A helical minibinder against the flagellar protein FliT

The starting design was a three-helix minibinder of 76 residues, lying against the helices of FliT from Eubacteriales. All structures and binding outcomes described here were computed, not measured.

Target sequence: MEEIFNNYKNITRAIILNLKNGLDVENLMNKREYIIKKIVESDFDKALLKEMYINKGIMKLDKELEEVIKEEQKSVRNELQSLYNRRKANNMYENNKKINSFFNRKI

Starting design: MTDIEEIAAKMEAVEEKDFEEAREEWKELLDELLEAREEAGIDEDPEEARILDRGIAIAALGTELQEIREFEEEES

Structure prediction before any mutation:
Amino acid sequence: MEEIFNNYKNITRAIILNLKNGLDVENLMNKREYIIKKIVESDFDKALLKEMYINKGIMKLDKELEEVIKEEQKSVRNELQSLYNRRKANNMYENNKKINSFFNRKI
Amino acid sequence: MTDIEEIAAKMEAVEEKDFEEAREEWKELLDELLEAREEAGIDEDPEEARILDRGIAIAALGTELQEIREFEEEES
Repeated sequence: MEEIFNNYKNITRAIILNLKNGLDVENLMNKREYIIKKIVESDFDKALLKEMYINKGIMKLDKELEEVIKEEQKSVRNELQSLYNRRKANNMYENNKKINSFFNRKI
Repeated sequence: MTDIEEIAAKMEAVEEKDFEEAREEWKELLDELLEAREEAGIDEDPEEARILDRGIAIAALGTELQEIREFEEEES
């Protein structure tokens, strides 16, 4: 059982690192979800699982992940706002481009 | 189609709540991101797809953390 919690920690650390570096995390997230499913499906006592979660440093890592995802969500929101603003500017540019093209054709 | 402005507004609203109190909001955000991602398609706008994929990963991780928190609290 200690191996599964070590795997959880290693995968969570990798997710944190990749998020901070803007790298893909999809495969790591799938591995993390699989580990959580195995823990939930286990016959282990819930009190023992909670003790290991707290005392084996997993809770600390999950709190670190929580802080990272909050920071990264702000980054994603800023990127979405920037994309929206560029699309709005491009729509204005594309409309002006169409108008200028029309005038240049002498129709 | 035009949901990225609404998604950004929802992200801002979620950021204003304490993480542990925003469970429903994180789940709703994930659902909307997945819907927007399906509509975007990679071939139409790779930049939007990349940003939405990042958002999906973050929202899925947040939802997972909320579920783990609920599991931890069931012992009380």

The binder's first helix rested on the target stretch from Gln73 to Arg87, and its second contributed Phe19 and Trp26. The third ran the length of the site, from target Arg86 past Met29 to Lys46. Each step applied swaps to the best design so far, the incumbent. Residues below belong to the binder unless assigned to the target.

Step 1. Arg54→Lys replaced a residue that formed salt bridges with target Glu72 and Glu79, hydrogen-bonded to target Ser75 and lay against target Val76. Predicted affinity was essentially unchanged, and the incumbent stayed. Lysine kept the target Glu72 and Val76 contacts, suggesting that either cation suited this acidic patch.

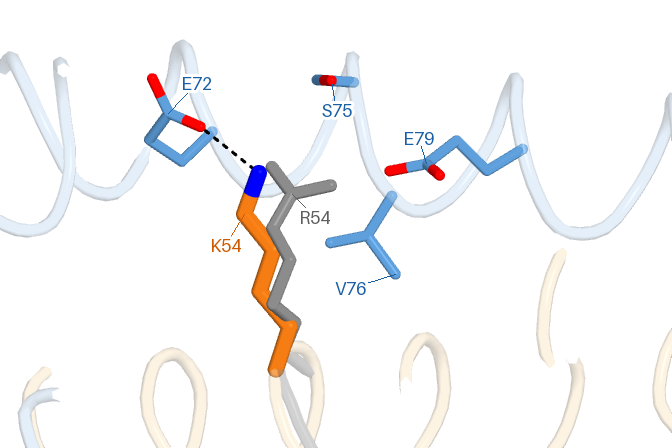
Arg54→Lys beside target Glu72, Ser75, Val76 and Glu79, with the old side chain gray, the new one orange and target residues blue. These views use one predicted model apiece and draw its polar contacts as dashes; the text follows the consensus of the predictions, so the two can differ.

Step 2. Arg69→Tyr changed a residue with no stable target contact. The modelled interface improved, and the variant became the incumbent. Tyrosine packed against target Lys63 and hydrogen-bonded to target Glu66, while Glu20 gained a salt bridge to that lysine. A neutral ring probably made a better neighbour for the lysine than another positive charge.

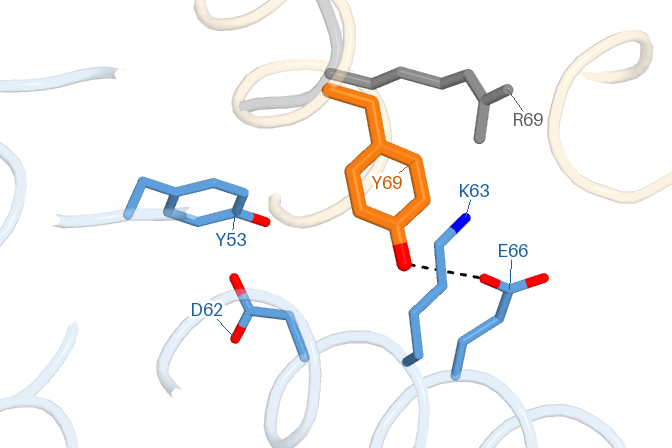
Arg69→Tyr with target Tyr53, Asp62, Lys63 and Glu66.

Step 3. Ile4→Met, Ile51→Arg, Ile58→Lys and Glu75→Asp came together. Ile4 had contacted target Leu80, Leu83 and Tyr84; Ile51, target Glu79 and Leu80; and Ile58, target Ile69, Glu72 and Gln73. Glu75 had only grazed target Lys50. A large predicted loss followed, and the variant was dropped. It could not be placed reliably on the target. Charges at the hydrophobic positions 51 and 58 were plausible causes, though neither was tested alone.

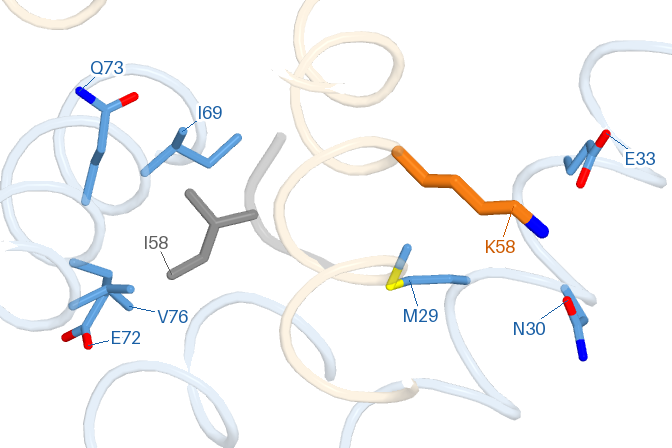
Ile58→Lys, laid onto the earlier design's pose, near target Met29, Ile69, Glu72, Gln73 and Val76.

Step 4. The swaps were Ala8→Gly, Ala57→Val, Ile58→Met and Tyr69→Asp. Ala8 had brushed target Arg77, Leu80 and Gln81, Ala57 had rested on target Met29, and Ile58 and Tyr69 sat as described above. The modelled interface deteriorated sharply, so the incumbent remained. The pose shifted, Val57 and Asp69 made no lasting contacts, and Met58 traded target Ile69 for Val76. Losing the tyrosine may have contributed, as may glycine's tendency to destabilize helices.

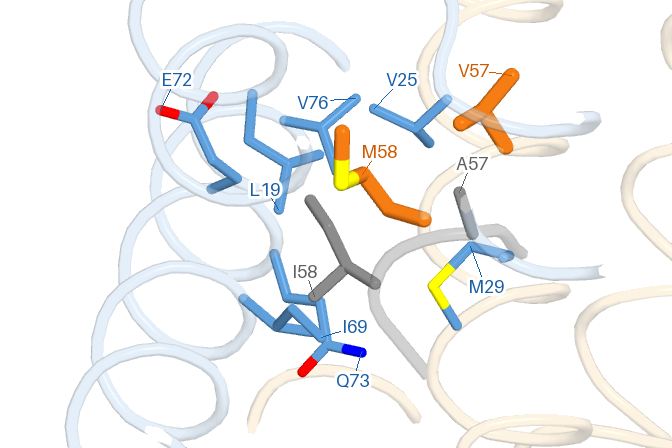
Ile58→Met and Ala57→Val near target Leu19, Val25, Met29, Ile69 and Val76.

Step 5. Ile4→Leu altered the residue against target Leu80, Leu83 and Tyr84, and Glu74→Val a loop residue without steady contacts. Predicted affinity held level, and neither was kept. Leu4 retained only target Leu83 and Val74 stayed unengaged, so the precise packing at position 4 seemed dispensable.

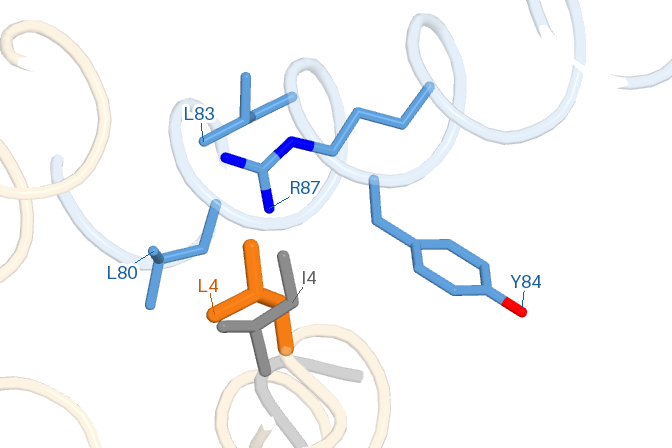
Ile4→Leu with target Leu80, Leu83, Tyr84 and Arg87.

Step 6. Ile4→Phe, Ala8→Asp and Arg54→Lys, at the sites already described, accompanied Leu65→Ala, where leucine had packed against target Asp62, Leu65 and Glu66. Predicted affinity was much lower, and the set was discarded. Ala65 merely skimmed target Arg32, Phe4 lay on target Leu80, Gln81 and Tyr84, and Asp8 paired with target Arg77. Lys54 kept its salt bridges and had been neutral alone. A cavity at position 65 or disturbance of the first helix could have explained the loss.

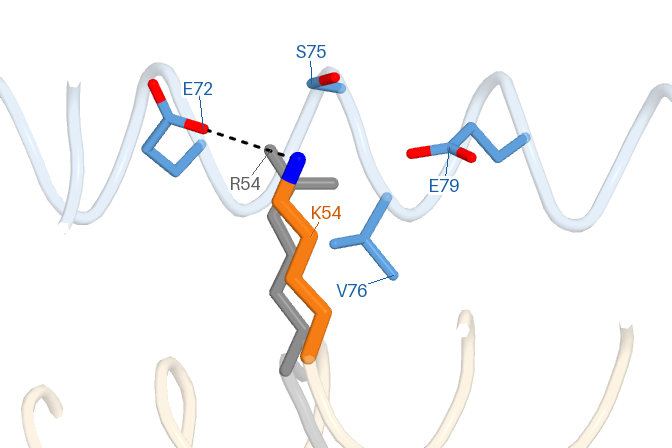
Arg54→Lys with target Glu72, Ser75, Val76 and Glu79.

Step 7. Met11→Phe, Glu20→Arg, Asp45→Asn and Glu47→Asn were combined. Met11 had lain against target Gln73, Val76, Arg77 and Leu80, and the acids had paired with target Lys63, Arg87 and Arg86, respectively. There was no clear predicted gain or loss, and the incumbent stood. Phe11 packed on the same residues, while the salt bridges disappeared. These charge pairs probably added little, as is common near water.

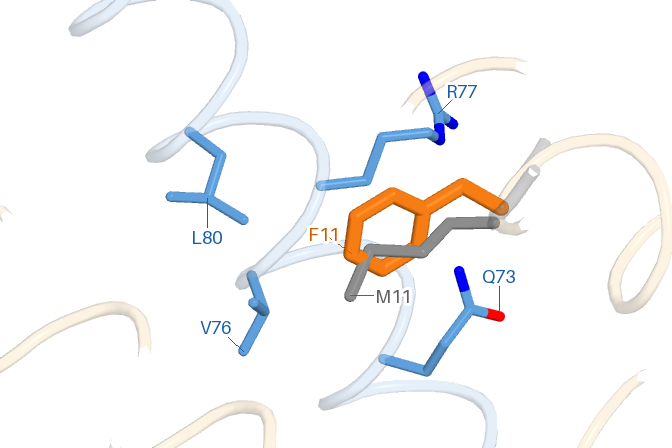
Met11→Phe with target Gln73, Val76, Arg77 and Leu80.

Step 8. Asp45→Lys reversed a loop charge paired with target Arg87. The modelled interface was about as good as before, and the swap was not adopted. Lysine now sat near the like-charged arginine, again suggesting that charge mattered little at this edge.

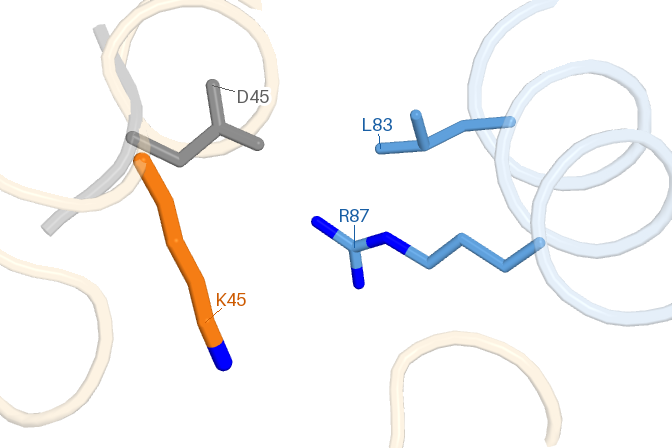
Asp45→Lys with target Leu83 and Arg87.

Step 9. This step made Ala8→Ile, Trp26→Leu, Glu48→Ala and Ile68→Val. Ala8 had been in glancing contact with target Arg77, Leu80 and Gln81. Trp26 had touched target Ile69 and Gln73; Glu48, target Leu83 and Arg87; and Ile68, target Ile36 and Tyr53. Predicted affinity scarcely moved, leaving the incumbent in place. Ile8 packed against the residues alanine had grazed, and Val68 kept its partners, but Leu26 disengaged and Ala48 nearly did. Opposing effects may have cancelled.

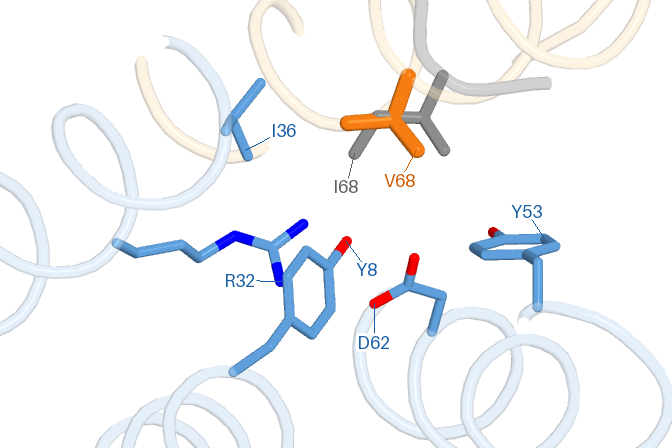
Ile68→Val with target Tyr8, Arg32, Ile36, Tyr53 and Asp62.

Step 10. Arg54→Lys was tried again at the residue bridging target Glu72 and Glu79. Predicted affinity stayed about the same, and arginine was retained. This time lysine paired with target Glu79, still touching target Val76, so neither acid appeared to be the essential partner.

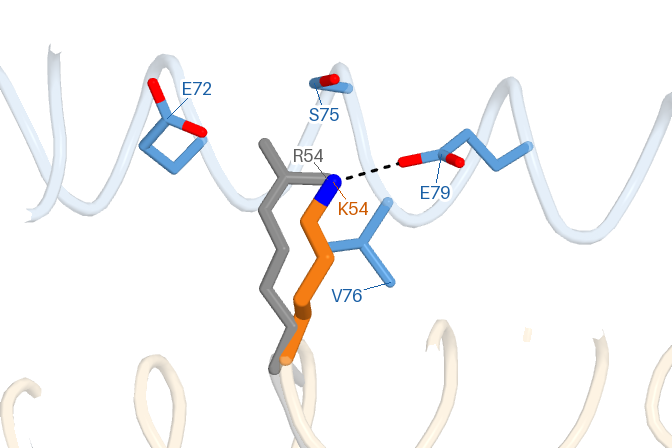
Arg54→Lys near target Glu72, Ser75, Val76 and Glu79.

Step 11. Glu64→Ala, Ile68→Val, Tyr69→Glu and Glu72→Leu were made together. Glu64 had paired with target Arg32 and touched target Ile36, Ile68 and Glu72 had both met target Tyr53, and Tyr69 had engaged target Lys63 and Glu66. The result was a predicted loss, and nothing carried forward. Val68 kept its contacts and Leu72 added target Leu49 and Lys50. However, Ala64 lost the salt bridge and Glu69 faced the like charge of target Glu66, either of which could have outweighed the added packing.

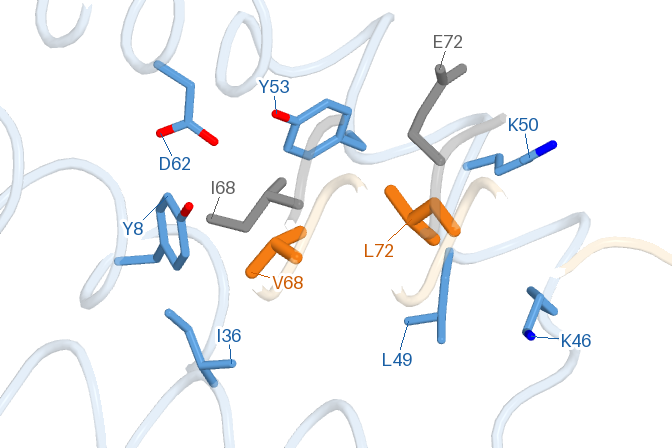
Ile68→Val and Glu72→Leu near target Ile36, Leu49, Lys50 and Tyr53.

Step 12. Ala8→Ile and Ile68→Val returned as a pair, replacing the alanine that grazed target Arg77, Leu80 and Gln81 and the isoleucine on target Ile36 and Tyr53. Predicted affinity was higher, making this the new incumbent. Ile8 packed against its neighbours while Val68 preserved the old contacts. Better filling at position 8 was the likelier cause, though it was not isolated. Comparison with step 9 suggested that Trp26→Leu, Glu48→Ala or both had masked the benefit.

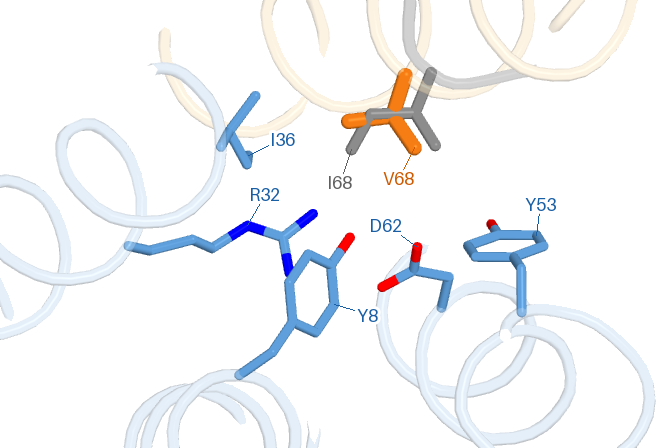
Ile68→Val beside target Tyr8, Arg32, Ile36, Tyr53 and Asp62.

Step 13. Arg54→Lys was applied to this incumbent, whose arginine still engaged target Glu72, Ser75, Val76 and Glu79. The modelled interface neither improved nor deteriorated appreciably, so arginine stayed. Lysine lost only the hydrogen bond to target Ser75, which apparently mattered little.

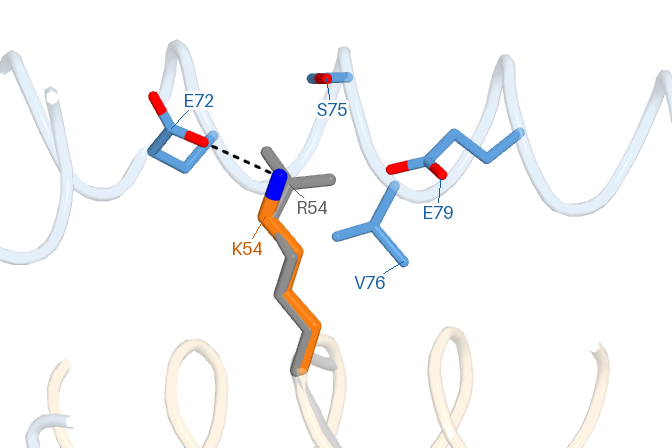
Arg54→Lys among target Glu72, Ser75, Val76 and Glu79.

Step 14. Glu12→Asp shortened a residue lying on target Arg77, and Glu20→His replaced one paired with target Lys63 but close to target Glu66. Predicted affinity was comparable, and the incumbent held. Asp12 formed a salt bridge with target Arg77 as Glu15 lost its own, and His20 made only faint contact. Position 20 may have shed an attraction and a repulsion together.

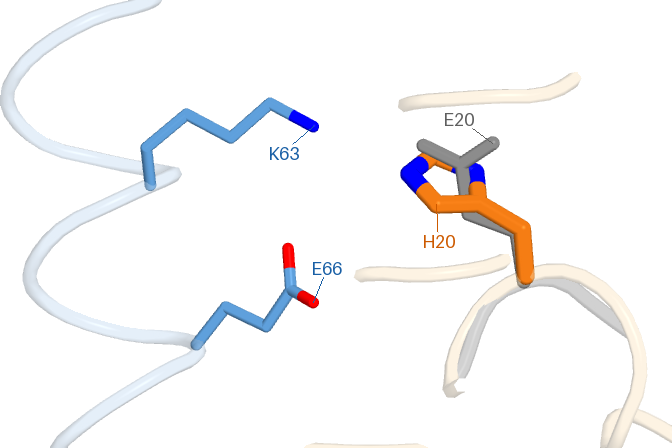
Glu20→His with target Lys63 and Glu66.

Step 15. Glu64→Lys reversed the charge of a residue paired with target Arg32 and packed against target Ile36. The modelled interface deteriorated greatly, and the swap was rejected. Lysine turned to target Met29 and Glu33, but its new salt bridge did not compensate. Together with step 11, this suggested that an acid facing target Arg32 was important, unlike the one at position 45.

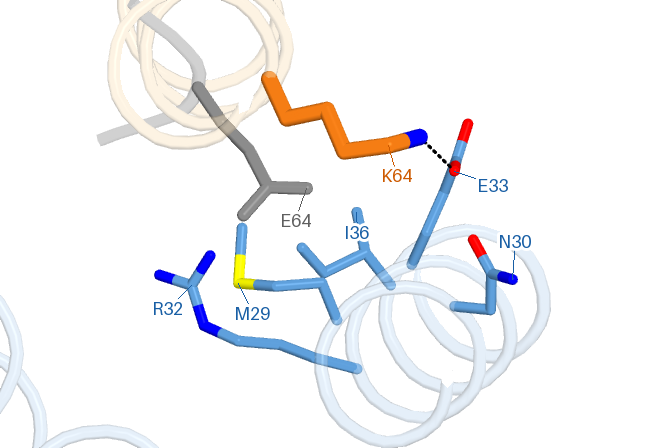
Glu64→Lys with target Met29, Asn30, Arg32, Glu33 and Ile36.

Step 16. Asp3→Arg and Glu6→Lys changed residues without steady contacts, while Ala57→Ile and Glu72→Phe changed those on target Met29 and Tyr53, respectively. A predicted gain resulted, and all were kept. Arg3 and Lys6 remained unengaged, and Ile57 stayed on target Met29. Phe72 packed against target Leu49, Lys50 and Tyr53, with a backbone hydrogen bond to that lysine. Covering this largely nonpolar patch plausibly helped, although no swap was isolated.

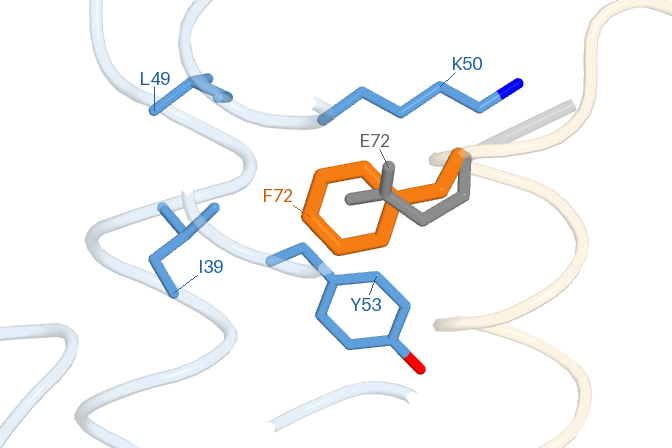
Glu72→Phe with target Ile39, Leu49, Lys50 and Tyr53.

The design from step 16 was the best overall, with a confidently modelled interface and a large predicted gain over the start. It carried Asp3→Arg, Glu6→Lys, Ala8→Ile, Ala57→Ile, Ile68→Val, Arg69→Tyr and Glu72→Phe.

Final design: MTRIEKIIAKMEAVEEKDFEEAREEWKELLDELLEAREEAGIDEDPEEARILDRGIIIAALGTELQEVYEFFEEES

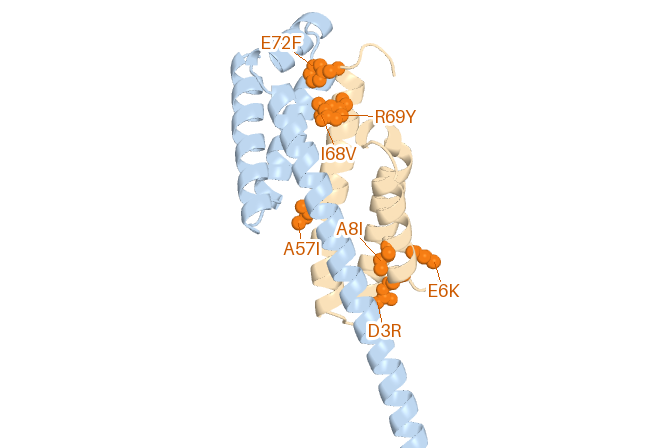
The final complex, with the target pale blue, the binder pale orange and side chains differing from the start as orange spheres.

The predictions favored a binder with a long hydrophobic face: Ile8, Ile51 and methionine or phenylalanine at 11 around target Leu80, Trp26, Ile58 and Leu61 at target Ile69, Leu65 by target Asp62 and Glu66, and Val68, Phe71 and Phe72 across target Ile36, Leu49 and Tyr53. Support for these came from combined swaps or contacts alone. Single swaps favored tyrosine at 69, beside target Lys63 and Glu66, and glutamate at 64, facing target Arg32. Either arginine or lysine served at 54, and charges at 20, 45 and 47 appeared negotiable. The predictions argued most directly against lysine at 64 and, more tentatively, against charges at 51 and 58, acids at 69 and alanine at 65.